A nanobody against a HIRAN domain-containing protein

The target, a HIRAN domain-containing protein from Pseudomonadota: MNRRSFLSTLTALLGAGGASAATLSLGGQSNTEHRIELLRSPIAGFQYHDGETVWSQLRVADALQLIREADNVHDPRAVRVEWQGHILGYVPRLDNATISYLLDHQQNLQAYITALEESRNPWQRVTFTVHLAT

The starting nanobody, numbered sequentially along the chain: QVQLQESGGGLVQAGGSLRLSCAASGSIDSILFMGWYRQAPGKQREFVAISSETYNNDAGSVKGRFTISRDNAKNTVYLQMNSLEPEDTAVYYCNVVDDGKRYWGQGTQVTVSA

Predicted structure:
């Protein structure tokens, strides 16, 4: 049975004794998409994956793919970070609750490299952002 | 397809300033990043600075001397270059990322004389 529940809650605020015009402003839409920055984060575990193999090919503003690993036995909120099919690491555990939730609800997330650094500290090698596209 | 129009290069004495501009036009879907790379003779193209709607970043080699800014209404990015040094001599390339695709300008020459 395909029923729409009819919500019969009607709230009308009428101004007594006067005509009031509610002006709805139709704001001009930009031709560009709106994006909300959700996260700015290093890649966790960079040293354990393909990052060094592809290092010379990475560039700032390159797109990253966020891959949900819901069956990860060590972290049920795990989100893998890939560049052109190569594993670079993970969204850090402290930052992955919102990201994994949004991915599980099929929201449009876009991720990009924002900084690259030569460093012996793997936490300083790649910084990325995640945006929610609306 | 995105088309890039660069301007503002030239010859300047050490210590001087230049301002580069790059306007993006054409079939623009969603420009996330606009920025600058440079290439000196005999060297690889290197990152200079990048700007998004919410974020700017610059290379350490230009920290404090170069400032990136962006006018989203005009799809234009600017690079203000101050305290120029001879080692800043290079071809400067505009770089735009629109819908995951990377576009390059033709480059503009910056020459810093001693």
């Amino acid at each position: 049975m395909n029923r729409r529940s009819f919500l019969s809650t009607l709230t009308a605020l009428l101004g007594a004794g006067g005509a009031s015009a509610a002006t709805l402003s139709l704001g001009g839409q930009s031709n560009t998409e709106h994006r909300i920055e959700l996260l700015r984060s290093p890649i966790a575990g960079f040293q354990y994956h393909d990052g060094e193999t592809v290092w010379s090919q990475l560039r700032v503003a390159d797109a990253l793919q966020l891959i949900r690993e819901a069956d990860n036995v060590h972290d049920p909120r795990a989100v893998r970070v890939e560049w052109q099919g190569h594993i670079l690491g993970y969204v850090p555990r402290l930052d992955n609750a919102t990201i994994s939730y949004l991915l599980d609800h099929q929201q449009n997330l876009q991720a990009y490299i924002t900084a690259l650094e030569e460093s012996r500290n793997p936490w300083q090698r790649v910084t990325f952002t995640v945006h929610l596209a609306t | 397809q995105v088309q890039l129009q660069e301007s503002g290069g030239g010859l300047v004495q050490a210590g001087g300033s230049l301002r580069l501009s790059c306007a993006a036009s054409g079939s623009i879907d969603s420009i996330l990043f606009m920025g600058w790379y440079r290439q000196a003779p005999g060297k690889q193209r290197e990152f200079v600075a990048i700007s998004s709607e919410t974020y700017n970043n610059d290379a350490g080699s230009v920290k404090g001397r170069f400032t990136i800014s962006r006018d989203n209404a005009k799809n234009t990015v600017y690079l203000q270059m101050n305290s120029l040094e001879p080692e800043d001599t290079a071809v400067y390339y505009c770089n735009v990322v629109d819908d995951g695709k990377r576009y390059w300008g033709q480059g503009t020459q910056v020459t810093v004389s001693a």

All structures here are computed, and every change in binding reflects how a prediction rates the variant's interface, not a measurement.

The first variant, N57→F in CDR2, is expected to be a weaker binder than the starting design. The binder's N57 forms a hydrogen bond with the backbone of target T114, which a phenyl ring cannot do. Losing that bond may contribute, but the variant has no reliable pose in which to check. N57 stays.

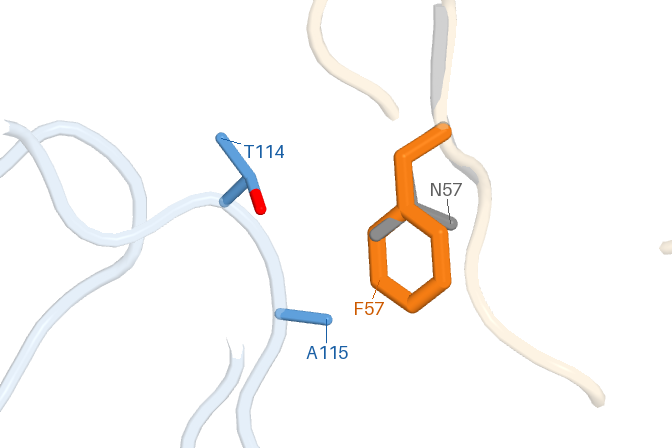
N57→F laid onto the earlier pose near target T114 and A115, with the old side chain gray, the new one orange and target residues blue. Dashes in these pictures mark polar contacts in a single prediction; the text follows the consensus of the predictions, so the two can differ.

With V97→K/R102→H in CDR3, a far weaker binder is expected. In the starting design, V97 rests against target A61, while R102 hydrogen-bonds to the backbone of target V60 and forms a salt bridge with target D62. Lysine brings a charge to a nonpolar contact, and histidine is shorter than arginine and mostly neutral. Either could be harmful, and no dependable pose emerges. Both mutations are dropped.

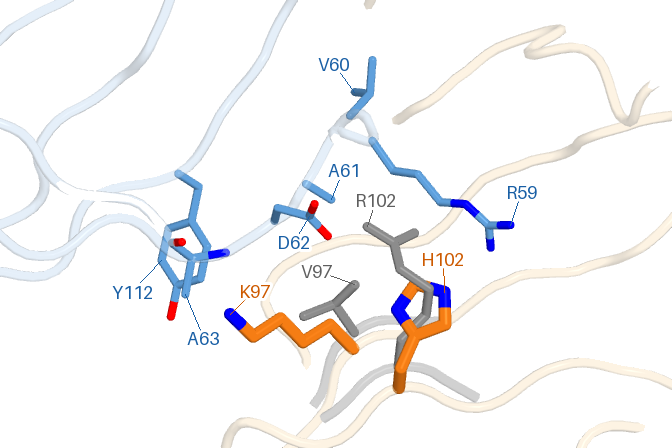
V97→K/R102→H laid onto the earlier pose, beside target R59 to A63 and Y112.

T54→F, in CDR2, is expected to make a stronger binder. Threonine offers a hydrogen bond to target E37, whereas phenylalanine lies against target R35, E37 and H131. The binder's L32 now reaches H131 too. Charged side chains have nonpolar stems on which a ring can rest, and this broader packing probably outweighs the lost bond. The variant becomes the best design so far.

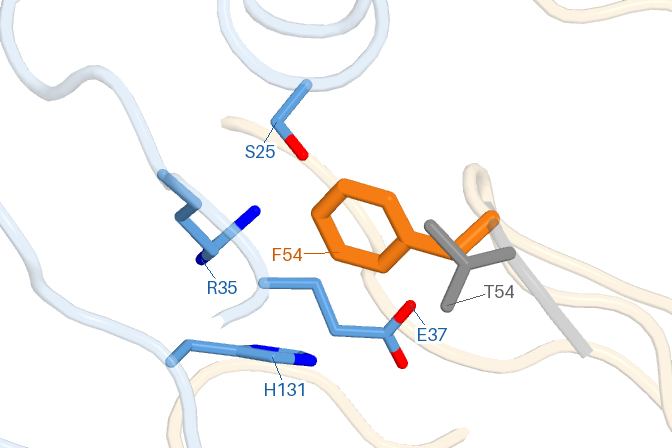
T54→F with target R35, E37 and H131.

Adding I50→L/F54→Y in CDR2 gives what is expected to be a weaker binder. Leucine at 50 touches target V60 just as isoleucine does. Tyrosine at 54 keeps the packing on target E37 and H131, but trades packing on target R35 for a hydrogen bond to its backbone. That may be a poor exchange, although the paired mutations cannot be judged separately here. Neither is kept.

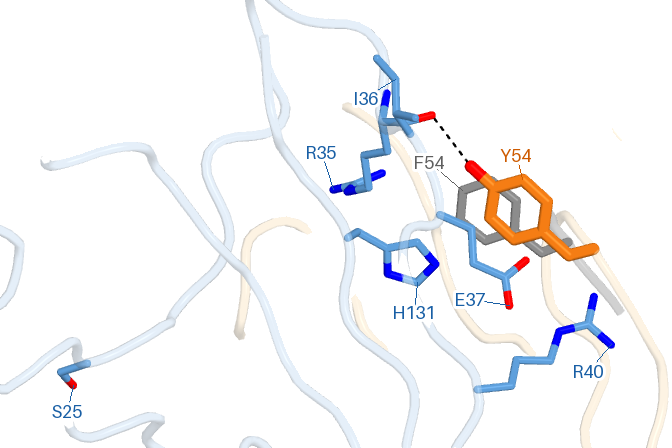
F54→Y with target R35, I36, E37 and H131.

The CDR1 mutation F33→L is expected to yield a much weaker binder than the best design so far. The binder's F33 sits against target A61 and Y112, and with leucine the complex cannot be modelled with confidence. Leucine is hydrophobic but smaller and not flat, so the fit of the phenyl ring probably matters. F33 remains.

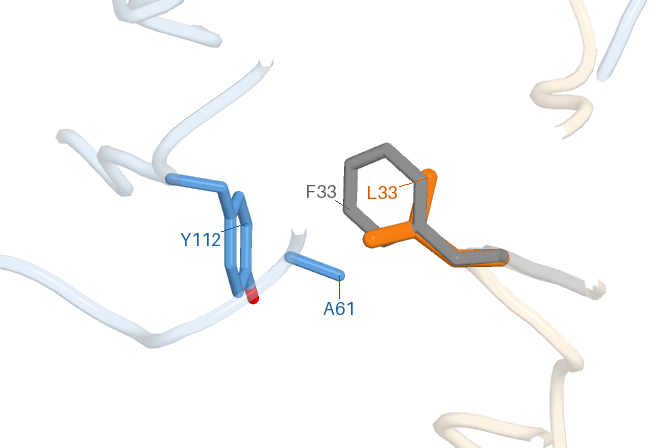
F33→L laid onto the earlier pose, next to target A61 and Y112.

A weaker binder is also expected from S30→T/F54→L. In CDR1, the binder's S30 only grazes target R35, and threonine just brushes target N31 and R35. Leucine at 54 still meets target E37 and H131 but no longer packs against R35. The pose moves, and the binder's L32 loses H131. The smaller residue at 54 may cover this patch less well, though threonine could share the blame. Both are discarded.

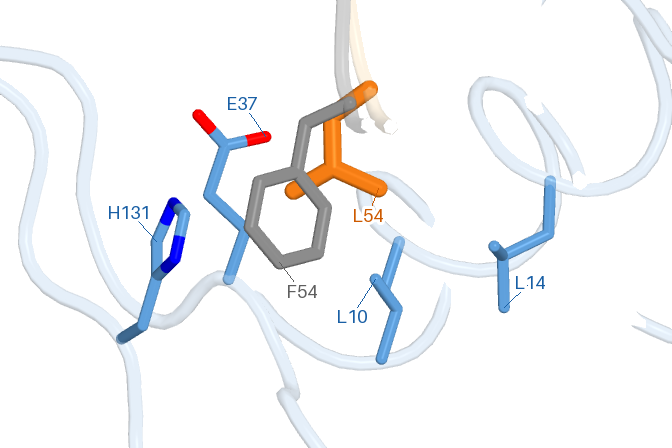
F54→L near target E37 and H131, with the old binder laid onto the new pose.

S30→G alone is expected to leave binding about the same. Glycine, like serine, makes only glancing contact with target R35, which suggests that the serine side chain adds little in this design. The binder keeps S30.

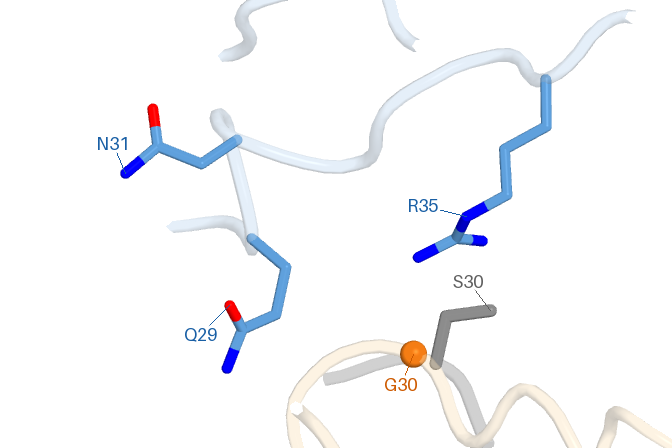
S30→G near target Q29, N31 and R35.

The variant with Y55→H in CDR2 is expected to be a stronger binder. Tyrosine packs against target R40 and T114. Histidine gives up T114, but both packs against and hydrogen-bonds to target E37 and R40. Its compact ring can donate and accept hydrogen bonds, which plausibly suits a site between an acidic and a basic side chain. This is now the best design so far, carrying F54 and H55.

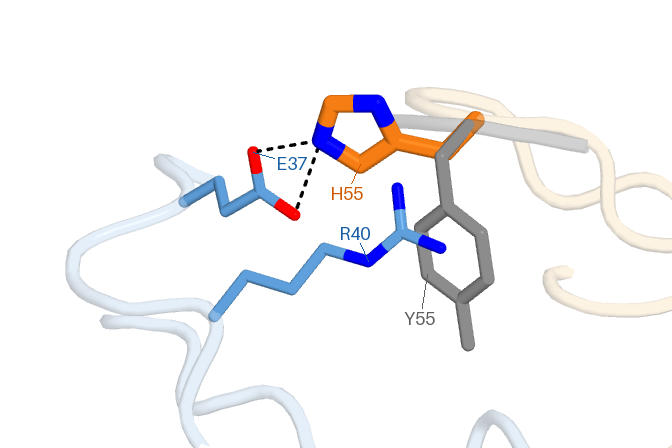
Y55→H with target E37 and R40, with the old binder laid onto the new pose.

F33→Y/F54→Y is expected to be a far weaker binder. Each mutation adds a hydroxyl to a packed ring: F33 lies on target A61 and Y112, and F54 now spans target R35, I36, E37 and H131. A hydroxyl needs both room and a polar partner, and either site might lack them, but without a trustworthy pose the cause stays open. Both phenylalanines are retained.

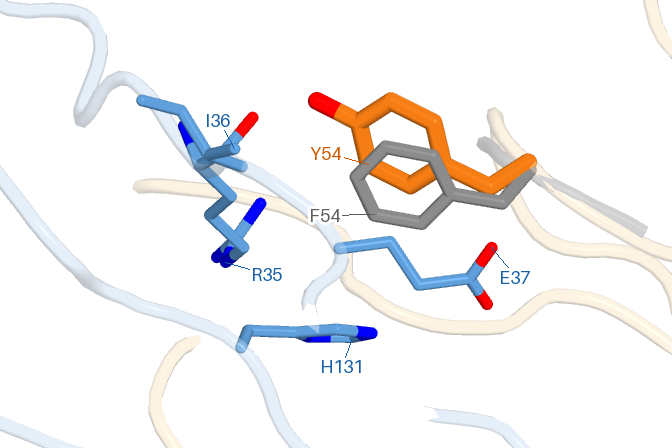
F54→Y laid onto the earlier pose, with target R35, I36, E37 and H131.

For D29→R/F54→Y, the expectation is a weaker binder. In CDR1, D29 skims target N31, T32 and E33, and arginine merely skims target S30. Tyrosine at 54 again bonds to the backbone of target R35, while losing the packing on R35 and I36. The binder shifts, its own S30 loses a backbone hydrogen bond to R35, and its L32 leaves target H131. The repeat of lost packing casts suspicion on the tyrosine, though the charge reversal may also count. The pair is set aside.

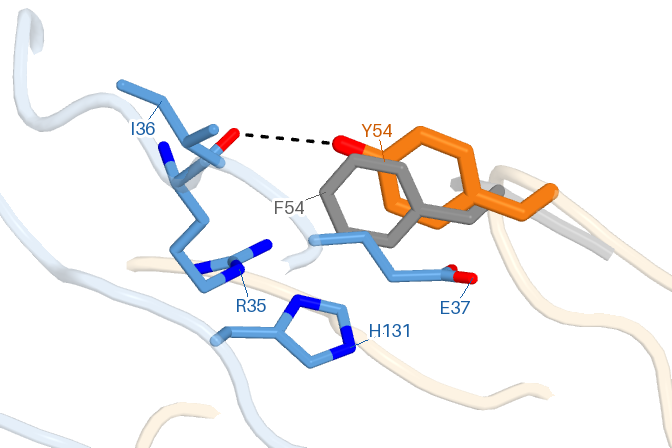
F54→Y beside target R35, I36, E37 and H131.

D29→H is expected to be neither a stronger nor a weaker binder. The light contacts of aspartate give way to no lasting contact at all. The binder's S30 loses its backbone bond to target R35 and its L32 loses target H131, while its R102 no longer sits close to the like charge of target R59. These effects may offset one another. D29 stays.

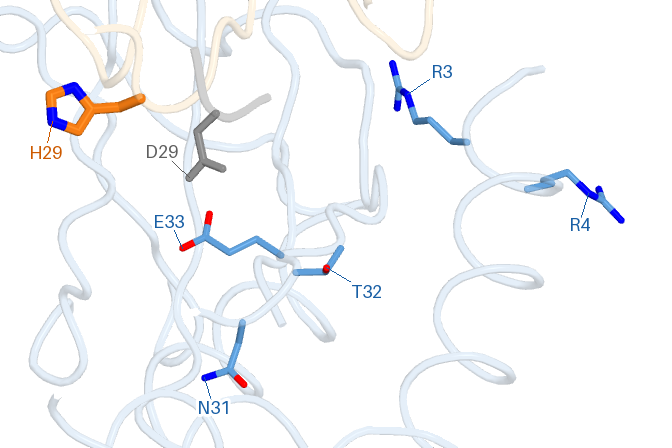
D29→H near target N31, T32 and E33.

F33→V produces a variant expected to be a much weaker binder, with no convincing pose. Valine is short and branches close to the backbone, so it probably cannot fill the space that phenylalanine occupies against target A61 and Y112. As with leucine, hydrophobicity alone seems insufficient, and F33 is kept.

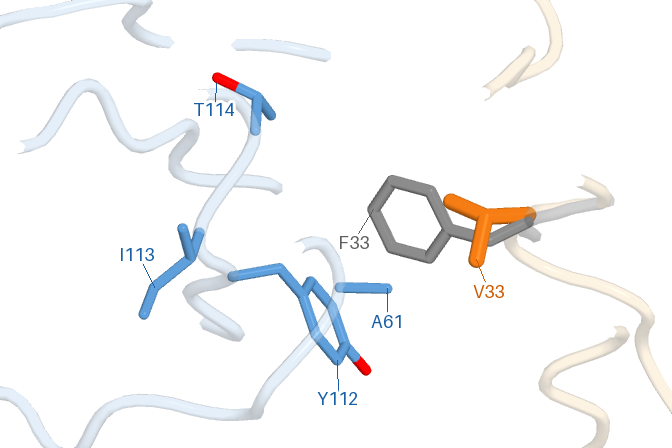
F33→V laid onto the earlier pose, near target A61 and Y112.

Together, S30→N/N57→Y are expected to give a stronger binder. In the best design so far, S30 hydrogen-bonds to target R35 through both backbone and side chain, and asparagine keeps only a side-chain bond. Tyrosine at 57 replaces the bond to the backbone of target T114 with packing on that residue. In the framework, the binder's Y37 gains contact with target R59, while in CDR2 its I50 leaves target V60.

Neither mutation can be credited alone. The result does suggest that the hydrogen bond from position 57 is dispensable and that a ring can fit there, although phenylalanine fared poorly in the starting design. Both mutations are carried forward in the new best design so far.

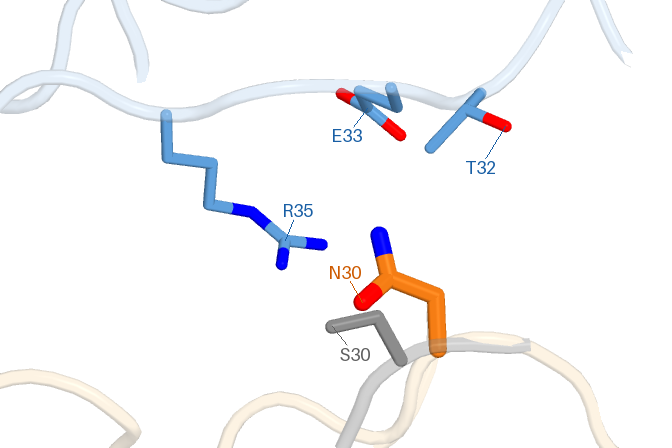
S30→N with target T32, E33 and R35.

L32→Y, in CDR1, is expected to make a weaker binder. Tyrosine preserves leucine's packing on target R35, Y112 and H131 and adds a hydrogen bond to H131. The contacts do not explain the decline, and L32 is retained.

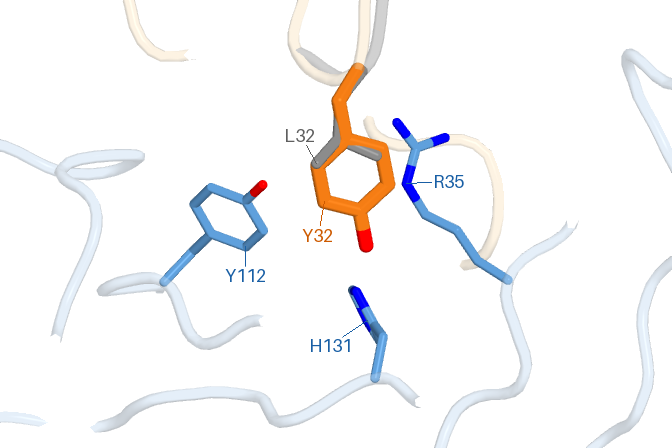
L32→Y with target R35, Y112 and H131, with the old binder laid onto the new pose.

On its own, F33→Y is expected to be a far weaker binder. The ring still lies against target A61 and Y112, and the binder's N30 even gains a hydrogen bond to the backbone of target E33. No lost contact accounts for the drop, though the hydroxyl may be costly to bury without a partner. With smaller residues also faring badly, the site appears to demand a close match in shape and polarity. F33 stays.

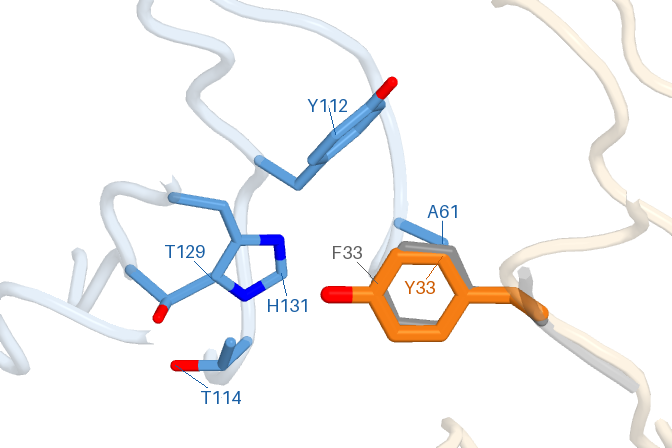
F33→Y with target A61, Y112, T114, T129 and H131.

A much weaker binder is expected from F54→Y alone. Tyrosine bonds to the backbone of target R35 and packs against target R35 and H131, but loses phenylalanine's contacts with target I36 and E37. The binder's neighboring E53 also stops packing against R35. Isolated at this position, the hydroxyl seems to draw the ring away from its broadest contact, at a cost that one hydrogen bond does not repay. The mutation is not kept.

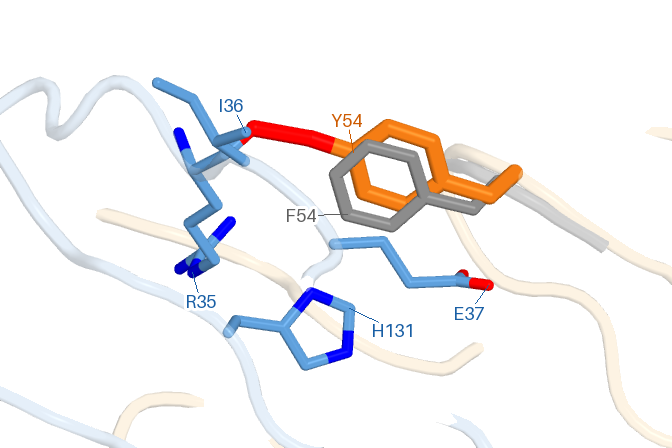
F54→Y against target R35, I36, E37 and H131.

The best design overall carries S30→N/T54→F/Y55→H/N57→Y. Its interface is confidently predicted, and it is expected to be a far stronger binder than the starting nanobody.

Its sequence: QVQLQESGGGLVQAGGSLRLSCAASGSIDNILFMGWYRQAPGKQREFVAISSEFHNYDAGSVKGRFTISRDNAKNTVYLQMNSLEPEDTAVYYCNVVDDGKRYWGQGTQVTVSA

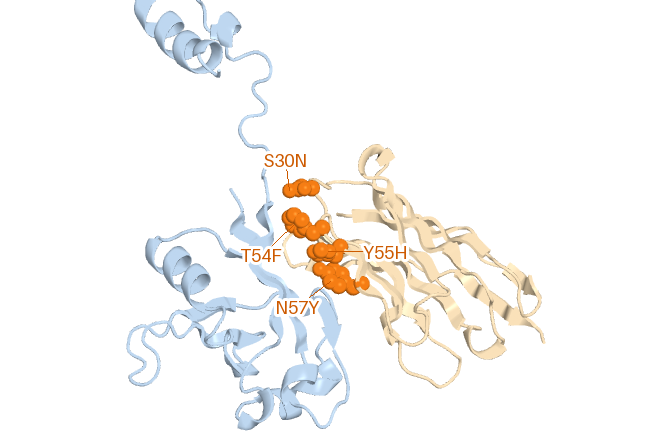
The whole final complex, with the target pale blue, the binder pale orange and side chains that differ from the start as orange spheres.

The predictions favor a binder that covers the target's strands with well-fitted nonpolar side chains. Phenylalanine is preferred at 33, against target A61 and Y112, and at 54, across target R35, I36, E37 and H131, with leucine at 32 touching both patches. Histidine at 55 suits target E37 and R40. N30 and Y57 are favored as a pair, meeting target R35 and T114, and the binder's E53 adds a salt bridge to R35.

On the target's loop from R59 to D62, the modelled binder uses R102 for a backbone hydrogen bond and a salt bridge, supported by its framework residues Y37, F47 and W104. Position 29 appears to matter little. The predictions disfavor smaller aliphatic residues at 33, the combination of K97 and H102, and tyrosine at 32, 33 or 54, even where it gains a hydrogen bond.